The binder in this case, a nanobody, covers a patch of the multiple antibiotic resistance protein MarR made up of strands, neighbouring loops and a short stretch of helix.

Target sequence: MKDLSKYVSVAHRRTQMFYTEHLEKLEITSGQFMYIVCICENAGQTQDELSQRLIIDKSTVAKVLSQLETKGFITKIINSNDRRAFNIFPTDKAMTIYPKILEIKDEWHHRLTENLSDIECDVFQKLMEKVMENSIKNCKKLV

Starting nanobody: QVQLQESGGGLVQPGGSLRLSCAASGTILSSNSVGWYRQAPGKERELVASISSNDEIGYAESVEGRFTISRDNVKNTLYLQMNSLKPEDTAMYYCRDFRTNSWGQGTQVTVSS

Here is the predicted structure of the unmutated complex.
Amino acid sequence: MKDLSKYVSVAHRRTQMFYTEHLEKLEITSGQFMYIVCICENAGQTQDELSQRLIIDKSTVAKVLSQLETKGFITKIINSNDRRAFNIFPTDKAMTIYPKILEIKDEWHHRLTENLSDIECDVFQKLMEKVMENSIKNCKKLV
Amino acid sequence: QVQLQESGGGLVQPGGSLRLSCAASGTILSSNSVGWYRQAPGKERELVASISSNDEIGYAESVEGRFTISRDNVKNTLYLQMNSLKPEDTAMYYCRDFRTNSWGQGTQVTVSS
Repeated sequence: MKDLSKYVSVAHRRTQMFYTEHLEKLEITSGQFMYIVCICENAGQTQDELSQRLIIDKSTVAKVLSQLETKGFITKIINSNDRRAFNIFPTDKAMTIYPKILEIKDEWHHRLTENLSDIECDVFQKLMEKVMENSIKNCKKLV
Repeated sequence: QVQLQESGGGLVQPGGSLRLSCAASGTILSSNSVGWYRQAPGKERELVASISSNDEIGYAESVEGRFTISRDNVKNTLYLQMNSLKPEDTAMYYCRDFRTNSWGQGTQVTVSS
């Protein structure tokens, strides 16, 4: 695994650059787009469910949700079973950009894998899932 | 093609009740996140009641305790039971299916003396 850290770092940085460029006209950042996707696909989920699905700490999720609410992409409604919880819904603004975000995401995934066979893509996806799980297990959040 | 059709609106006195229905075709409401919105004259649409795909129910603070959302899986129909109606509840009421991003045409609720 001589250059693993380099490959991961370069691929991640280039991914952020691609999304920053292609999401600019949609008024969202590279740090916000996966929230929009998750919220559109799971309308009505709680903040805790969103944190679990995205694997992002609750305080960061709360800050990003505040930003998205200010931009008009989400609304919150009080959960009937737990008044301390909110159910998170996409607005029409979010639903309008959602298919455009999916197109941008699919384009980047196609470019990243253009020289891989279907079998290579399937195997690599499974290996990357294990790498992700190991990273979470071995680098726990301190707060 | 997804179609949502609201019914059950009308004119009612303050303190009265109405039950709105939203019949759906081309989608299965029981597996989707769905909700009721309302739009008063000159105002934006607001979400007043919702059921998530995991059956989590939520209400806007202005209607909590007075409105009850439910769905009938056999009839593929979403309901809004509205009790203790106030003049402030006067609006066009719409159902929404979030999975398909579909809206009904609306049903008018008018609460006046």

Structures and outcomes alike come from computation, not from experiment. Numbering runs sequentially along each chain and follows no antibody scheme. Mutations are always in the binder, and the residues they touch are the target's.

The first step, S50D+S52N+F98E, alters two CDR2 serines, which rest on the target's F89 and G44 respectively, and a CDR3 phenylalanine lying against A43, F89 and P90. With the starting design as reference, predicted affinity decreases. No reliable pose emerges, perhaps because two carboxylates now face a nonpolar patch. The start remains the running best.

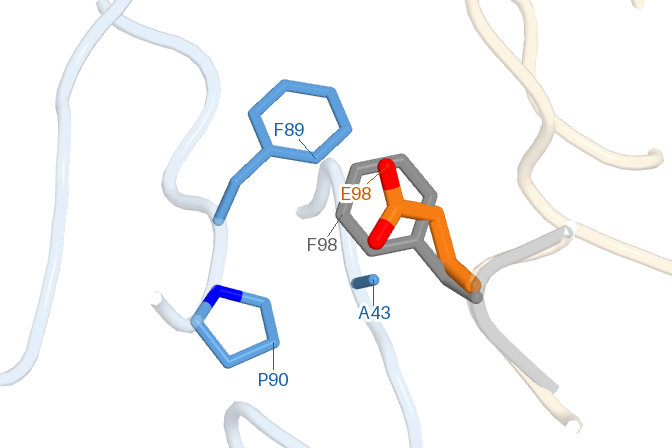
F98E laid onto the earlier pose near the target's A43, F89 and P90, with the old side chain gray, the new one orange and target residues blue. Here and below, any dashes link polar atoms that lie close in one sampled model; the text counts only contacts that most of the models share.

F98W alone changes the ring that lies on A43, F89 and P90. This variant gains predicted affinity and becomes the running best. Tryptophan keeps the same partners, probably covering them more fully with its larger ring, and the binder's N54 acquires a hydrogen bond to the target's E49.

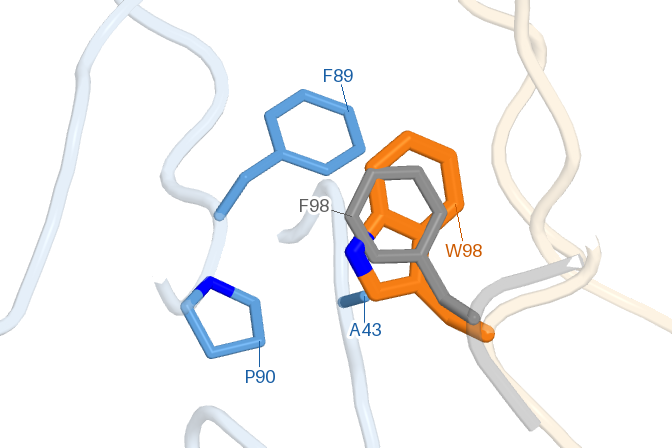
F98W beside the target's A43, F89 and P90.

S52T adds a methyl group to the serine on G44. It strengthens the modelled interaction and is carried forward. Threonine reaches N87 as well, and CDR2 resettles: the binder's E56 hydrogen-bonds to N87 and its I57 backbone to N81, while its Y59 loses a backbone bond to I78. A snugger fit around N87 may outweigh that loss.

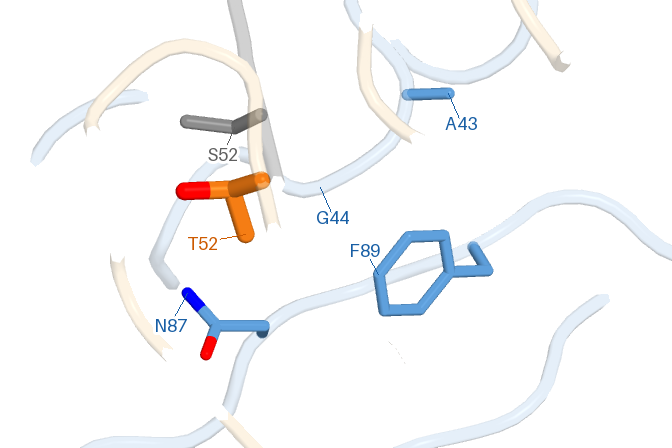
S52T with the target's G44 and N87.

G58S gives a side chain to a CDR2 glycine that only grazes I77, I78 and S80. The variant is expected to lose much of its affinity and is discarded. No convincing pose is found, suggesting that this position needs the small size or backbone freedom of glycine.

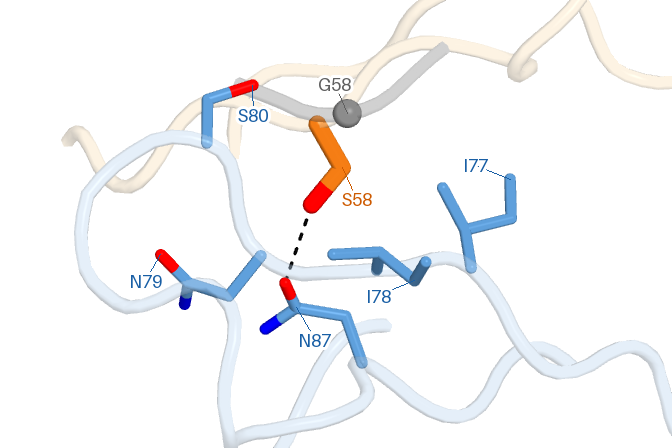
G58S near the target's I77, I78 and S80.

S50A+E56N+W98N replaces the serine on F89, the glutamate bonded to N79 and N87, and the tryptophan on the nonpolar patch. Predicted binding is far worse than that of the running best, and the pose is uncertain. Losing the large ring is a plausible cause, though the mutations cannot be separated.

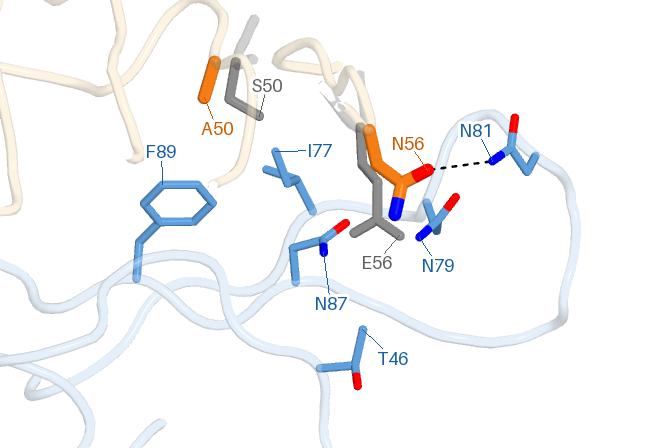
E56N and S50A near the target's N79, N87 and F89.

E56Q+G58R+N101D changes the same glutamate, the glycine near I77 and I78, and a CDR3 asparagine resting on M95. Computed affinity falls steeply, and the nanobody cannot be placed with confidence. Given the result with serine, arginine at 58 could be enough to explain this.

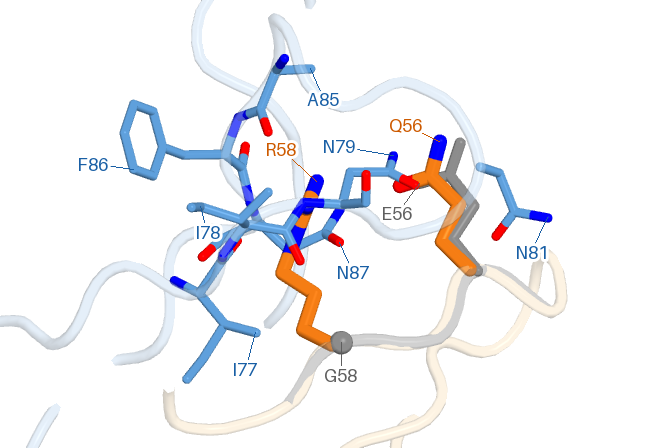
E56Q and G58R laid onto the earlier pose near the target's I77, I78, N79 and N87.

S33A+V34L+S50T involves a CDR1 serine hydrogen-bonded to the backbone of A43, a valine with no lasting target contact, and the serine on F89. The variant gains affinity in the model and becomes the running best. A33 still touches A43, without the bond, L34 stays out of contact, and T50 lies on F89. The binder's W98 now hydrogen-bonds to the backbone of P90. Added nonpolar surface may seat the binder better, but no single mutation can be credited.

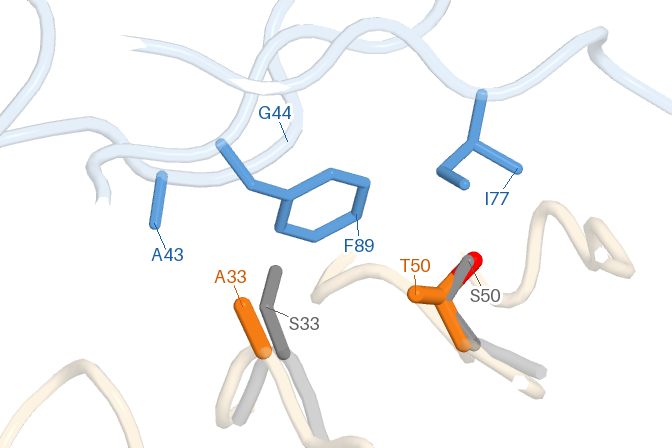
S33A and S50T beside the target's A43 and F89.

I28T+I57T+Y59F alters a CDR1 residue without steady contact, an isoleucine whose backbone bonds to S80 and N81, and a tyrosine that skims I77, I78 and S80. Together they strengthen the predicted interaction, and all are kept. T57 holds S80 but releases N81, T28 and F59 contribute little directly, and the binder's E56 trades its bond to N87 for contact with N81. These contacts do not explain the gain.

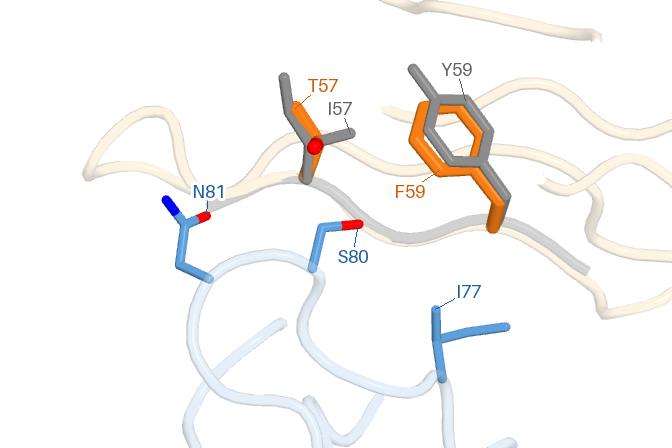
I57T and Y59F near the target's I77, S80 and N81.

R96N removes the CDR3 arginine that forms a salt bridge with D92. The variant is expected to lose a great deal of affinity and is dropped. Asparagine, shorter and neutral, makes no stable contact, so the charge pair appears to be an anchor.

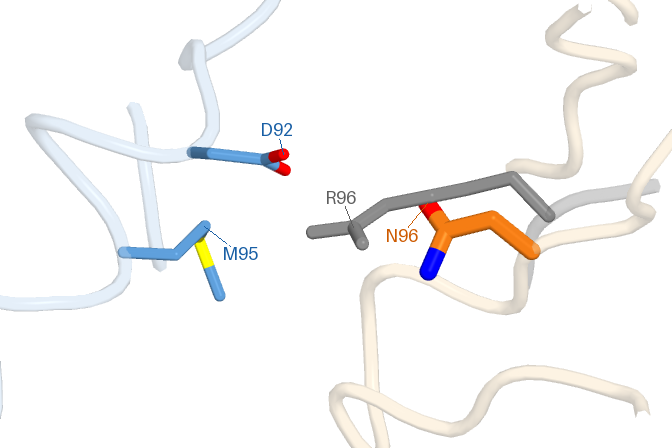
R96N near the target's D92 and M95.

A33W+T52I+F59W enlarges the alanine on A43, the threonine on G44 and N87, and the phenylalanine at the edge of I77, I78 and S80. Modelled binding is far worse than that of the running best. New contacts do form: W33 reaches F89, I52 shifts toward I77 and N79, and W59 settles on I78 and S80. However, the binder's E56 loses its bond to N79, W98 its bond to P90, and N101 its contact with M95. The added bulk seems to lever the binder off its established footing.

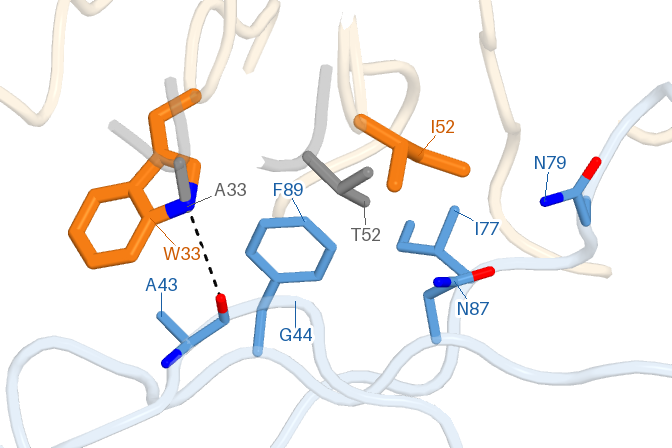
T52I and A33W among the target's A43, I77, N79, N87 and F89.

E56L replaces the glutamate that hydrogen-bonds to N79 and leans on N81. Predicted affinity decreases sharply, so glutamate stays. Leucine hardly reaches either asparagine, and the binder's W103 loses contact with D92. A hydrocarbon side chain offers these amides no hydrogen bond, which is the likely cost.

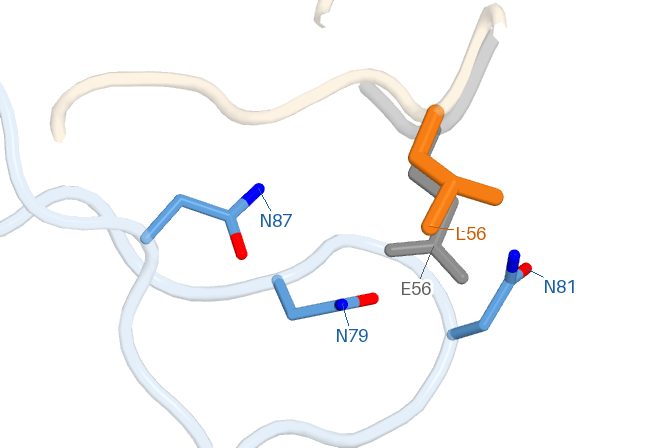
E56L near the target's N79 and N81.

A33S+E56Q+W98Y changes the alanine on A43, the glutamate on N79 and N81, and the tryptophan bonded to P90. The variant loses computed affinity and is set aside. S33 regains its bond to A43, and Q56 bonds to N79 and N87. Y98 covers the nonpolar patch but lacks the bond to P90, and the binder's W103 leaves D92. The polar gains may fail to repay those losses.

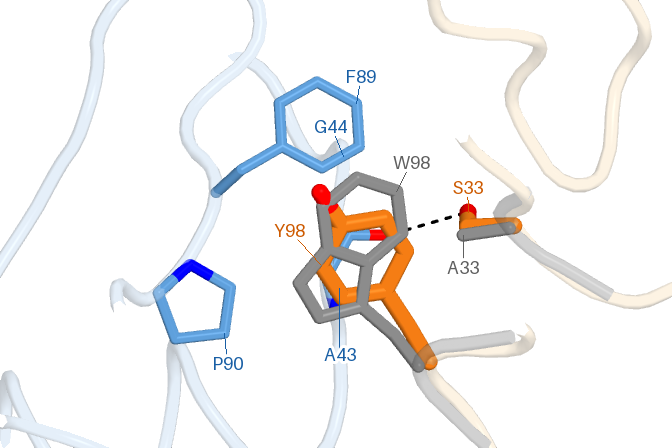
W98Y and A33S beside the target's A43, F89 and P90.

T52A+F59M+N101E alters the threonine on G44 and N87, the phenylalanine skimming I77, I78 and S80, and the asparagine on M95. The combination greatly weakens the predicted interaction and yields no dependable pose. Alanine may leave a gap at N87, and glutamate may be repelled by nearby D92.

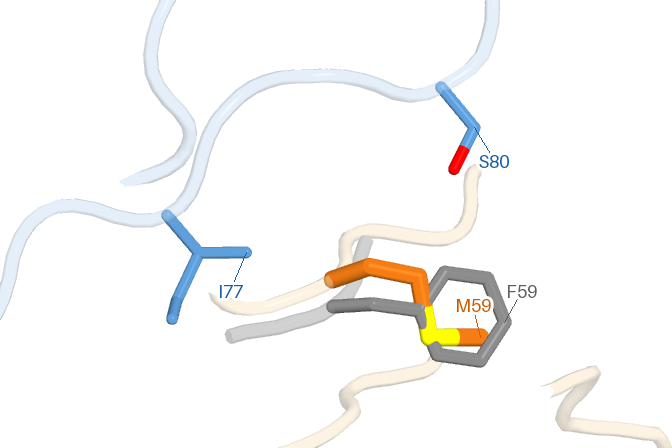
F59M near the target's I77 and S80.

F59W+R96N+W98T changes that same phenylalanine, the arginine paired with D92, and the tryptophan on A43, F89 and P90. The variant is expected to lose affinity heavily, and its placement is unresolved. R96N is costly by itself, and threonine probably leaves the nonpolar patch poorly covered.

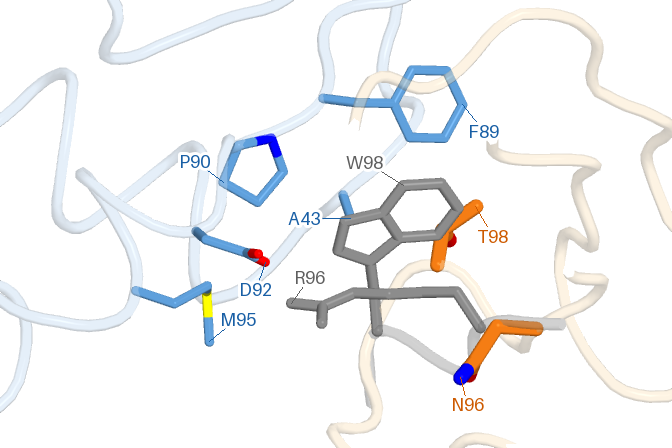
W98T and R96N near the target's F89, P90 and D92.

G58D puts a carboxylate on the glycine that brushes I77, I78 and S80. Predicted binding is far worse than that of the running best, with no credible pose. Since neutral serine also fares badly, the difficulty is probably having a side chain here at all.

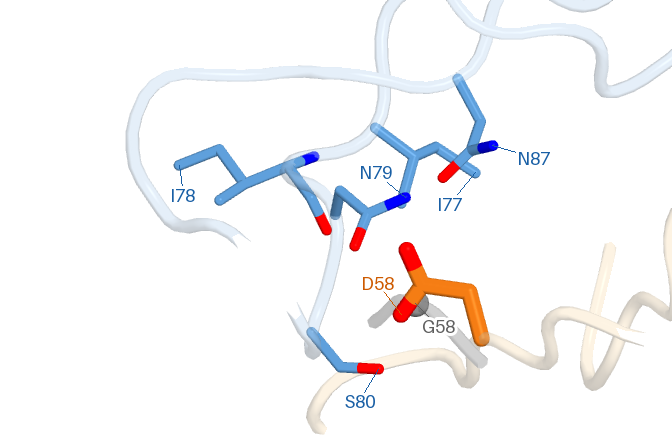
G58D near the target's I77, I78 and S80.

T52E+G58K+R96N puts charges in place of the threonine on G44 and N87 and the glycine beside I77 and I78, and removes the partner of D92. Modelled affinity drops greatly, and no pose can be trusted. Changes at 58 and 96 are each damaging alone, so little can be inferred about glutamate at 52.

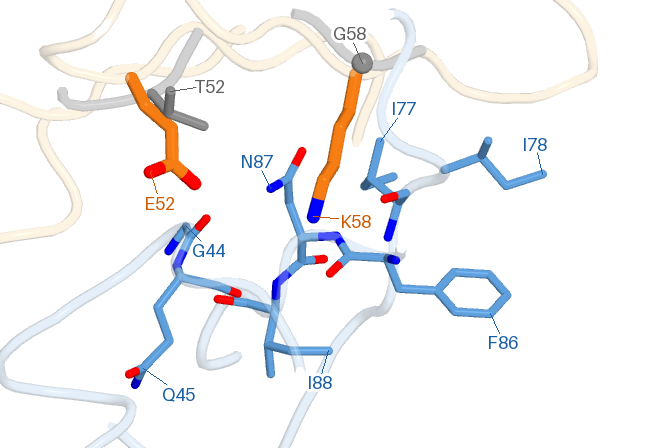
T52E and G58K laid onto the earlier pose near the target's G44, I77, I78 and N87.

T50S+T52S+W98Y trims the threonine on F89, the threonine on G44 and N87, and the tryptophan bonded to P90. The variant loses much predicted affinity and has no well-defined pose. Each substitution is conservative, but together they may remove too much packing surface around F89.

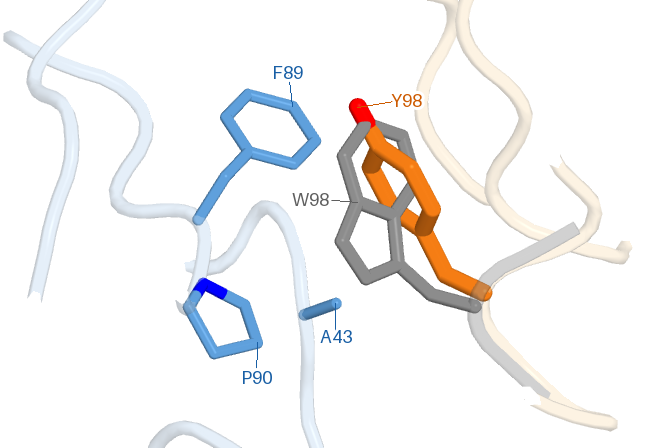
W98Y laid onto the earlier pose by the target's A43, F89 and P90.

T50S+W98L+N101F replaces the threonine and tryptophan that share F89, along with the asparagine on M95. It severely weakens the computed interaction, leaving the pose in doubt. Leucine is nonpolar but lacks the flat ring and hydrogen-bond donor of tryptophan, which may matter, although the other mutations could contribute.

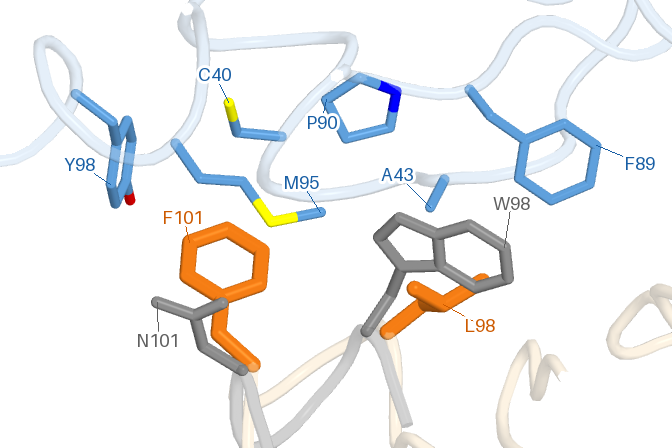
W98L and N101F near the target's F89, P90 and M95.

The best design overall carries I28T+S33A+V34L+S50T+S52T+I57T+Y59F+F98W. It is predicted to bind far better than the start, and its modelled interface is moderately confident.

Final nanobody: QVQLQESGGGLVQPGGSLRLSCAASGTTLSSNALGWYRQAPGKERELVATITSNDETGFAESVEGRFTISRDNVKNTLYLQMNSLKPEDTAMYYCRDWRTNSWGQGTQVTVSS

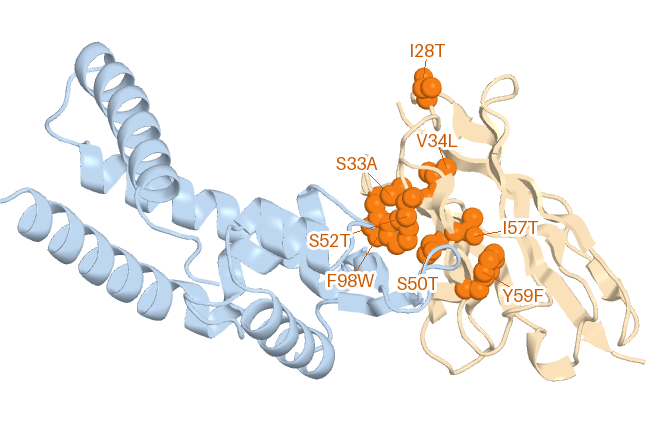
The whole final complex, with the target pale blue, the binder pale orange and the side chains that differ from the start as orange spheres.

Against this target, the predictions favor a large aromatic residue, best tryptophan, at binder position 98 to cover A43, F89 and P90, and arginine at 96 to pair with D92. In CDR2 they favor threonine at 52 against G44 and N87, a hydrogen-bonding side chain such as glutamate at 56 for N79, and glycine at 58, next to the backbone bonds between binder residue 57 and the target's S80. Alanine at 33 and threonine at 50 suit A43 and F89, though their support comes only from combined mutations. The framework adds L47 against the target's T75, I77 and F89, and E64 paired with its R83, neither tested by mutation.

The predictions argue against any side chain at 58, a hydrocarbon at 56 and loss of the arginine at 96. Less directly, they disfavor small or charged residues at 98 and added bulk that makes new contacts at the expense of existing hydrogen bonds.